Designing a minibinder against a bacterial methyltransferase domain

The target is a bacterial S-adenosylmethionine-dependent methyltransferase domain-containing protein.

Target sequence: MFANRLRKGDKRFRKWARAQGLTAFRVYDRDIPEYPFAIDVYGDRVHVVEYPRRRAIASGAAETQREEVLAAVSEVLAVPPERIFVKTHTPQPWGRSQYGRVGQDSGRIVVEEQGLKFWVNLGDYLDTGLFMDHRNTRARVREEARGKRFLNLFAYTGAFTVYAAAGGAASTMTVDLSNTYLDWAEDNLELNGLADARHTLVRADAKAWVEAQADAPERYDLVVCDPPSFSTSKKMSGSFNVQRDHPRLLAAIRALLAPGGVLYFSNNFLGFQLDSKATRGMEVEELTPRSIPEDFQRKEIHRCWRMVVP

Starting binder sequence: MDKLDEFEDMVYYMLAGLDEEEIENEIRTMTPEELYERAEDRYLDNADWYGSEAVFVLEFMQEYLK

Computed backbone of the complex, before any changes:
Amino acid sequence: MFANRLRKGDKRFRKWARAQGLTAFRVYDRDIPEYPFAIDVYGDRVHVVEYPRRRAIASGAAETQREEVLAAVSEVLAVPPERIFVKTHTPQPWGRSQYGRVGQDSGRIVVEEQGLKFWVNLGDYLDTGLFMDHRNTRARVREEARGKRFLNLFAYTGAFTVYAAAGGAASTMTVDLSNTYLDWAEDNLELNGLADARHTLVRADAKAWVEAQADAPERYDLVVCDPPSFSTSKKMSGSFNVQRDHPRLLAAIRALLAPGGVLYFSNNFLGFQLDSKATRGMEVEELTPRSIPEDFQRKEIHRCWRMVVP
Amino acid sequence: MDKLDEFEDMVYYMLAGLDEEEIENEIRTMTPEELYERAEDRYLDNADWYGSEAVFVLEFMQEYLK
């Protein structure tokens, strides 16, 4: 049952990915309820995420199923075990990247998306460095970027900045709390021959940073804000929760947008409700269905809005 | 003060989509250990509804309980 579904998914999405110029794509997305996995191809590597249920963990069935799944992945996708990277999306002790068959090849690899290249790291982090569910929104950003002053908040590894730069942005500002992710963003710019004087990278809590910019003269024409649903850090004063905090965050971003400026706002918070007061005076369009790529079966993996200041 | 407030923020995050009155009542009436199990059960039954950060939230909740 599982191997046959995986084979069908690989055949369909590999063909589609080749036609789209993608070397990173999803081939299995919890297609069978009894097999709660997500399986992604990254070049000649495979990334396997498991979401084991409490009963299956307690009974040991989850471990037996993992072994079945990994054997099927190796056979069906024709990859040796050392190129299969397994992540368990449970809290410790289950979420260790220390499962013995987790890829020991800790080097990063390059994947291609829409003619651009990105470093991904399948072994060292829970996430890979490229959120593939946003590739449609990244493409929109690239199409709108020419001549624009671009701002990327909660930038992670800077994939949106790379797209904006490739689209001809006049300047980019990239804000993230992590030096590791900002170094990664710079590497992604370099990988595409886009590392140049247009780009500023700022290590900061993005919400606090944007609020502090209210008195600064700088304005932006195109902003991306893709916050985590929740975050906390000793480097922050308190926690961030997108449902609670988005009204003040959006107001602060709006203050930085030039007339005609555009904001792409997205998040993956379960049950998120966009506060209509937080978008007052802007033209708002929800892009969610169009923002989710073909290889993602779950159409609620994120929500996305395009907002325009008149 | 800060740790208790953060723990409750994590409960609200993990139980998102449920009735707020129910969440608030559970916070008032359940022990932190019971709230963690409630959150973990919801996550494990619905993991694909959450981003990867939910794993770290659950780990932070575990640290609170130690």

All structures and effects on binding described here are a computer model's predictions, not measurements.

True or false: with E40A/L58F, the binder is predicted to bind less well than the reference, meaning the best design so far, here the starting one. True, and by a wide margin. In the reference, binder E40 in helix 3 only grazes target P91, while L58 in helix 4 rests against it. The variant cannot be placed on the target with confidence. A rigid phenyl ring may fit beside the proline less easily than leucine, but the lost charge at position 40 could also matter.

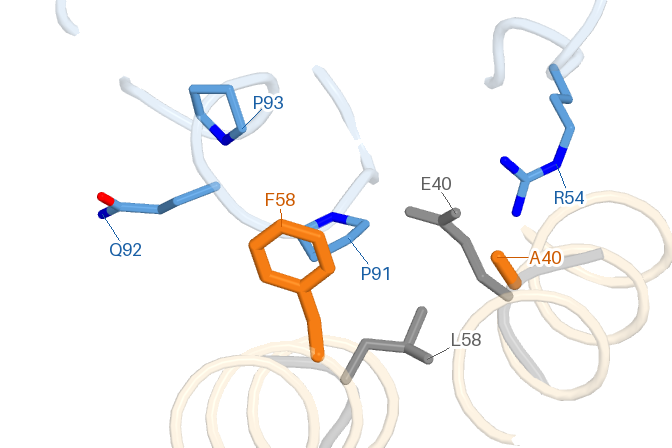
E40A/L58F overlaid on the reference pose near target R54, P91, Q92 and P93, with old side chains gray, new ones orange and target residues blue. Only one of the repeated predictions is pictured each time, with dashes for its possible hydrogen bonds; the text counts only contacts that most of the models share.

How would you characterise the effect of E6S/G51A on binding? Strongly unfavourable, the model says, and it finds no reliable pose. Binder E6 in helix 1 hydrogen bonds to target T232, and the loop residue G51 lightly brushes target N268. Serine may be too short to reach its partner, while alanine adds bulk and restricts the backbone just before helix 4. Either could be responsible.

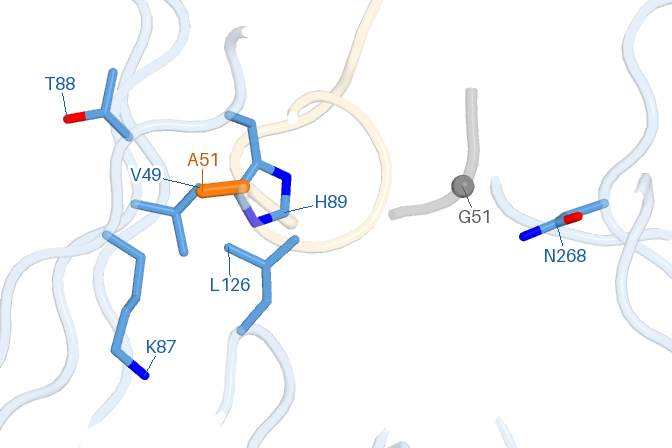
G51A overlaid on the reference pose, with target H89, L126 and N268 among the residues drawn.

Is W49S/E59L worth making? Probably not, since binding is predicted to fall. In the reference, the binder's loop residue W49 lies against target L270, and E59 in helix 4 touches P91 and hydrogen bonds to the backbone of Q92. The variant's placement is uncertain, but serine cannot replace tryptophan's broad nonpolar surface, and a leucine side chain cannot form that hydrogen bond.

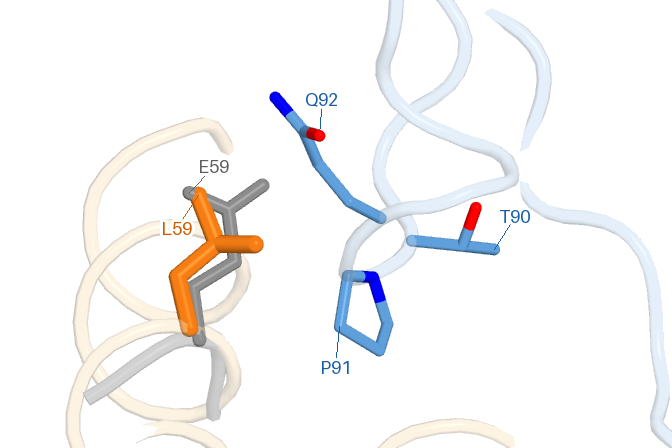
E59L overlaid on the reference pose beside target T90, P91 and Q92.

Suppose E40F/E53Y were present. Would this become a poorer binder? Yes, a far poorer one by prediction, with no dependable pose. Binder E40 has little contact to lose, but E53 in helix 4 hydrogen bonds to both the side chain and the backbone of target S229. A bulky tyrosine probably cannot reproduce the carboxylate's fit against this loop, though the phenylalanine may share the blame.

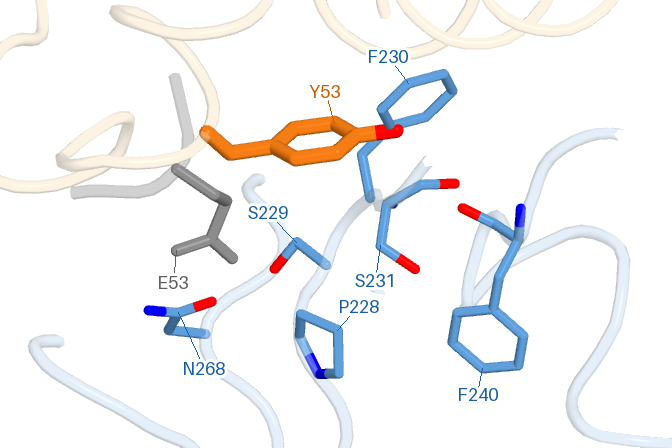
E53Y overlaid on the reference pose near target P228, S229, F230 and N268.

If you tried E6K/D48Q, what outcome would you anticipate? An improvement is predicted. Binder position 6 trades its hydrogen bond to target T232 for bonds to the backbone of S233 and M236, and lies against G238. Lysine's long reach and amino group suit exposed backbone carbonyls. In the binder's loop, D48 has salt bridges to target R30 and R298, whereas neutral Q48 keeps only a hydrogen bond from its backbone to R298. The pair gains despite the lost salt bridges, although neither substitution can be credited alone. This variant becomes the reference.

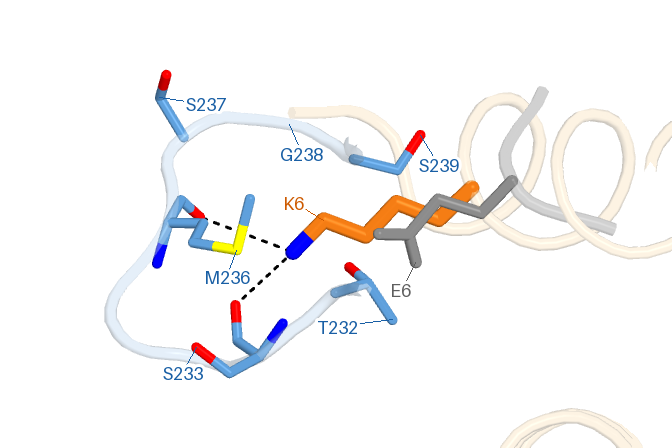
E6K beside target T232, S233, M236 and G238.

True or false: with Q48E/S52T, the binder no longer binds as well as the reference. True, it is predicted to bind less well. Binder E48 gives up the backbone bond to target R298, but touches R30, forms a salt bridge with R53 and bonds through its backbone to K299. In helix 4, T52 keeps serine's hydrogen bond to target D127 and adds packing against H89, L126 and D127. These contacts look helpful and do not explain the decline. The reference stays.

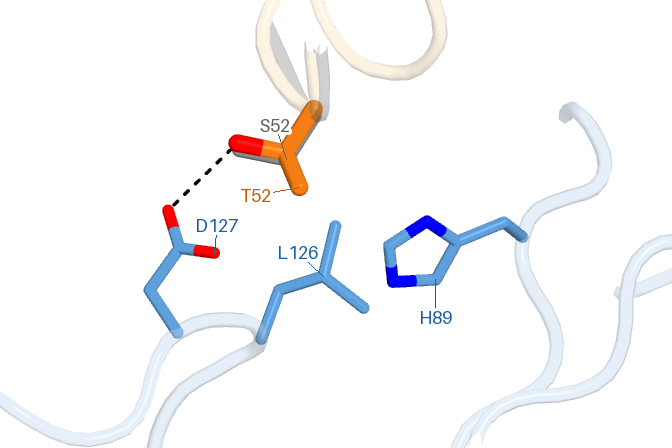
S52T with target H89, L126 and D127.

What is the effect of L44Y/S52T? Unfavourable, as modelled binding suffers. Binder L44 in helix 3 sits against target R54, I57 and T90, and tyrosine retains these while reaching P91. T52 again holds D127 and touches L126. Elsewhere, binder D41 loses its packing on R54 and A47 its packing on Y51, while E53 trades a hydrogen bond to S229 for one to N268. The larger ring may shift how the binder sits, but with gains and losses mixed, the cause is unclear.

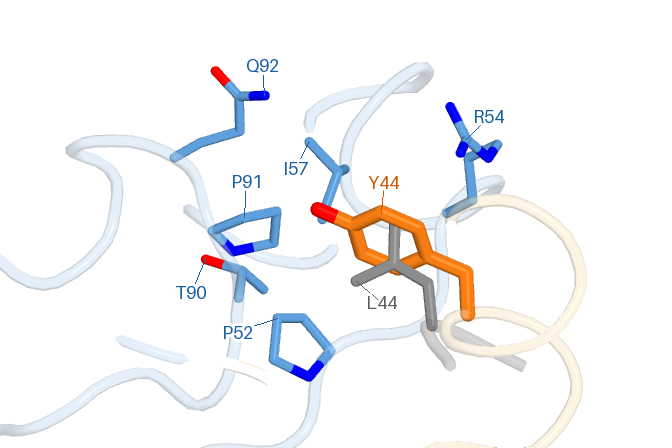
L44Y among target R54, I57, T90 and P91.

Would L44Y/E53D be worthwhile? Not for binding, where essentially no change is expected. Binder Y44 meets the same target residues as leucine, R54, I57 and T90. D53, though shorter than glutamate, preserves the side-chain and backbone hydrogen bonds to target S229 and also touches P228. This suggests that either acid can serve here, unless the two substitutions offset each other. Neither is carried forward.

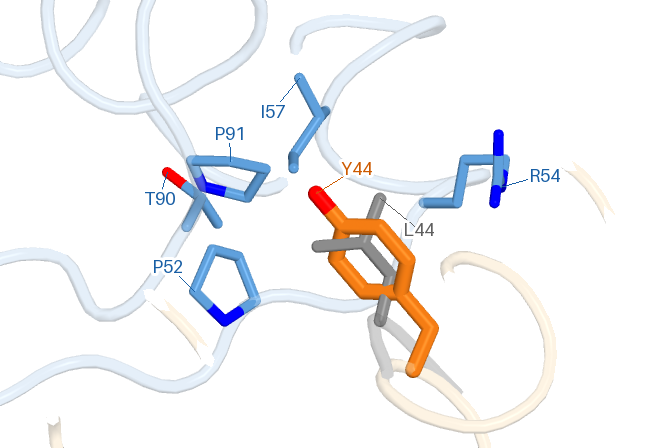
L44Y beside target P52, R54, I57, T90 and P91.

Suppose the binder carried K6L/S52T. Would it be poorer? No, it is predicted to be far better. Binder position 6 loses lysine's bonds to the backbone of target S233 and M236, and leucine only skims F230 and T232. T52 keeps the hydrogen bond to D127 and packs against L126 and D127, its extra methyl group suiting the nonpolar L126. Further away, binder A16 now meets target L270, G17 forms a backbone-to-backbone hydrogen bond with L270, and Y43 settles against Y51, while D41 and L44 stop packing on R54.

The gain may come from a better seating of the whole binder, perhaps helped by leucine's preference for helices. S52T has also appeared in two variants predicted to be weaker, so the credit belongs to the pair. This variant becomes the reference.

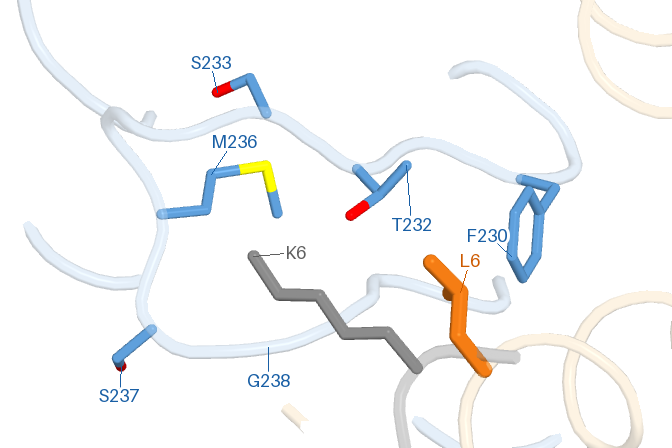
K6L near target F230, T232, S233 and M236.

What would you expect from Y13R/E59Y? A steep predicted decline, with no trustworthy pose. Binder Y13 in helix 1 lies against target S229 and F230, and E59 against P91. Arginine puts a flexible, charged chain where an aromatic ring suits the neighbouring phenylalanine, and tyrosine at 59 adds bulk beside the proline. Their separate costs are unknown.

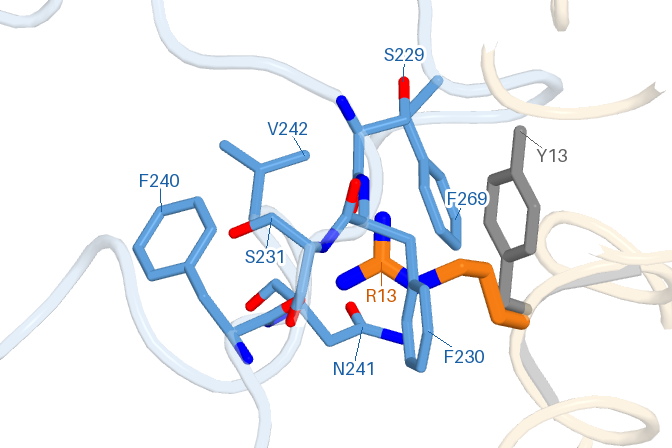
Y13R overlaid on the reference pose near target S229, F230 and F269.

True or false: D41G/D45Y leaves the binder less able to bind than the reference. True, much less able according to the model, which cannot settle on a pose. Both aspartates sit in binder helix 3, where D41 forms salt bridges with target R53 and R54, and D45 with R53. Removing both charges probably leaves this basic patch poorly matched, and glycine may also loosen the helix.

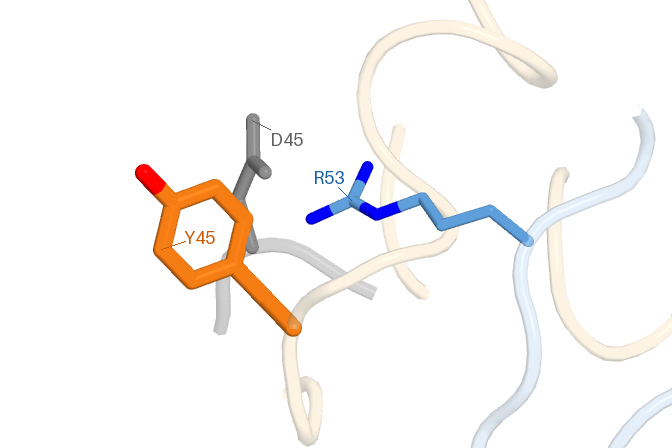
D45Y overlaid on the reference pose beside target R53.

How does Y43F/E53A affect binding? Very unfavourably in the prediction, leaving the binder's position uncertain. Binder Y43 in helix 3 rests on target Y51 and hydrogen bonds to the backbone of H89, while E53 bonds to the backbone of S229. Phenylalanine keeps the ring but lacks the hydroxyl, and alanine lacks the carboxylate. The result suggests that at least one of these polar anchors matters.

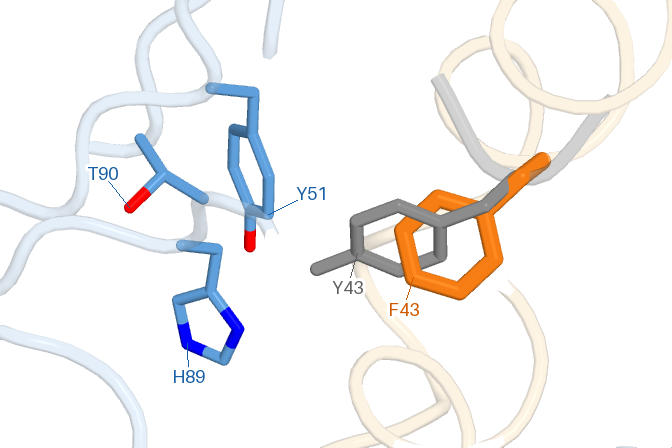
Y43F with target Y51, H89 and T90.

Is there a case for L6G/N46Y? Probably not, given a large predicted loss and no convincing pose. Binder L6 makes only glancing contact with target F230 and T232, so glycine may do more harm by destabilising helix 1 than by removing surface. N46, at the end of helix 3, sits against target L270, where there may be too little room for tyrosine.

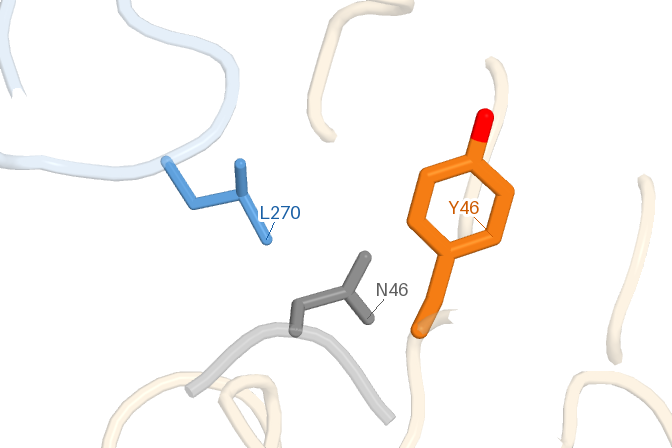
N46Y next to target L270.

Suppose N46W/T52H were introduced. Would the binder be worse off? Yes, much worse by prediction, and again it has no secure placement. Binder N46 touches target L270, and T52 fits against L126 while hydrogen bonding to D127. Both substitutions replace compact side chains with rings, so crowding is plausible. Both aromatic residues tried at 46 accompany large predicted losses, but neither appears alone.

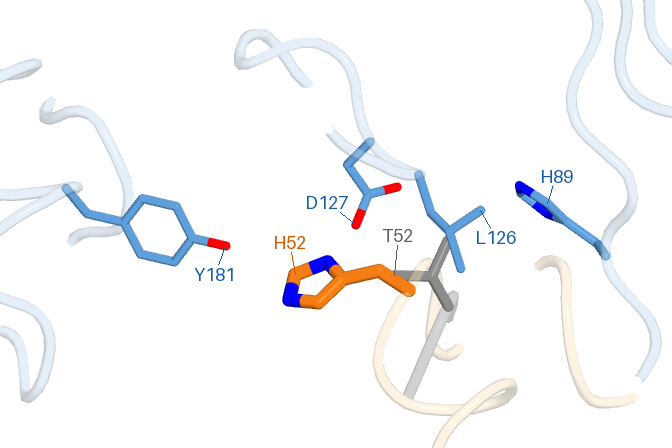
T52H overlaid on the reference pose near target H89, L126, D127 and Y181.

If you tried L44A/V55A, what would you anticipate? A sharp drop in computed binding, without a reliable pose. Binder L44 now lies against target Y51 and R53, and V55 in helix 4 against H89 and L126. Alanine suits a helix but is probably too small to fill either space, so nonpolar packing would be lost in two places.

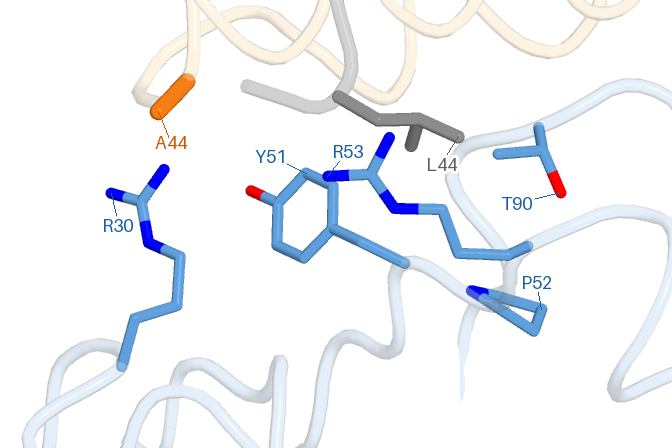
L44A overlaid on the reference pose near target Y51, P52, R53 and T90.

True or false: with L58F/E59Q, the binder falls short of the reference. True, it is predicted to fall far short. Binder L58 and E59 both rest on target P91. F58 keeps that contact, but Q59 has no lasting contact with the target. Elsewhere, binder Y43 and L44 leave target Y51 and Q48 leaves K299, while E40 gains contact with P91 and Y43 with T90. The binder seems to shift away from Y51, perhaps pushed by the larger ring. That would fit the other poor prediction involving L58F, though neither variant isolates it.

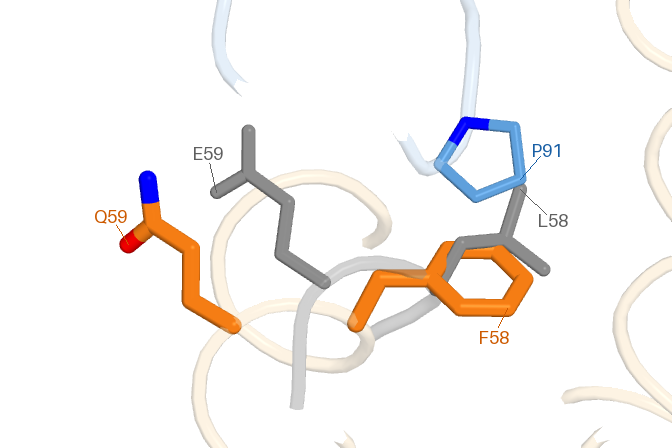
L58F/E59Q beside target P91.

Which design comes out best overall? The one from the K6L/S52T variant, which differs from the start by E6L/D48Q/S52T. It has a confidently modelled interface and is predicted to bind far better than the starting design.

Final binder sequence: MDKLDLFEDMVYYMLAGLDEEEIENEIRTMTPEELYERAEDRYLDNAQWYGTEAVFVLEFMQEYLK

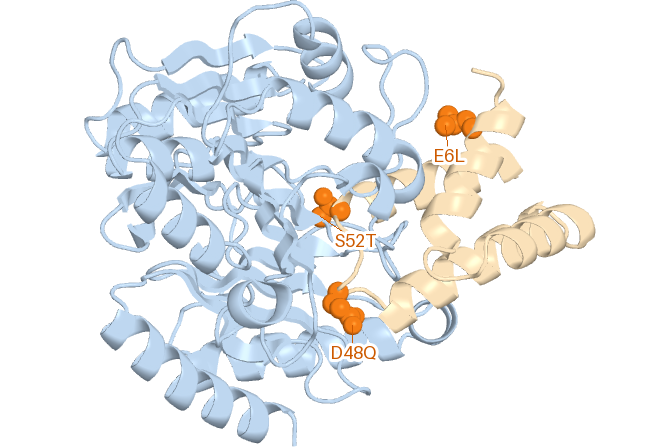
The whole final complex, with the target pale blue, the binder pale orange and side chains that differ from the start as orange spheres.

What does this target want from a binder? The predictions favour nonpolar packing held in place by a few polar anchors, though paired substitutions make each position's role an inference. Around target S229 and F230, they favour aromatic Y13, nonpolar M10 and V57, and an acid at binder position 53 to bond with S229. Target R53 and R54 are matched by the binder's acidic E40, D41 and D45. Near target Y51, H89, L126 and D127, the preferred set is Y43 with its hydroxyl, a sizeable residue such as leucine at 44, V55, and a small hydroxyl-bearing side chain at 52. Target L270 is met by binder A16, the G17 backbone, compact N46 and the broad ring of W49, while P91 is met by L58 and E59. The best combination has leucine at 6, glutamine at 48 and threonine at 52.

The predictions argue against rings at binder positions 46, 52, 53 and 58, against shrinking the packing residues or stripping the acids from helix 3, and against glycine within the helices. Every variant replacing E59 also fares worse in the model. More contacts at a substituted position do not reliably mean better predicted binding, so the fit of the whole binder is the better guide.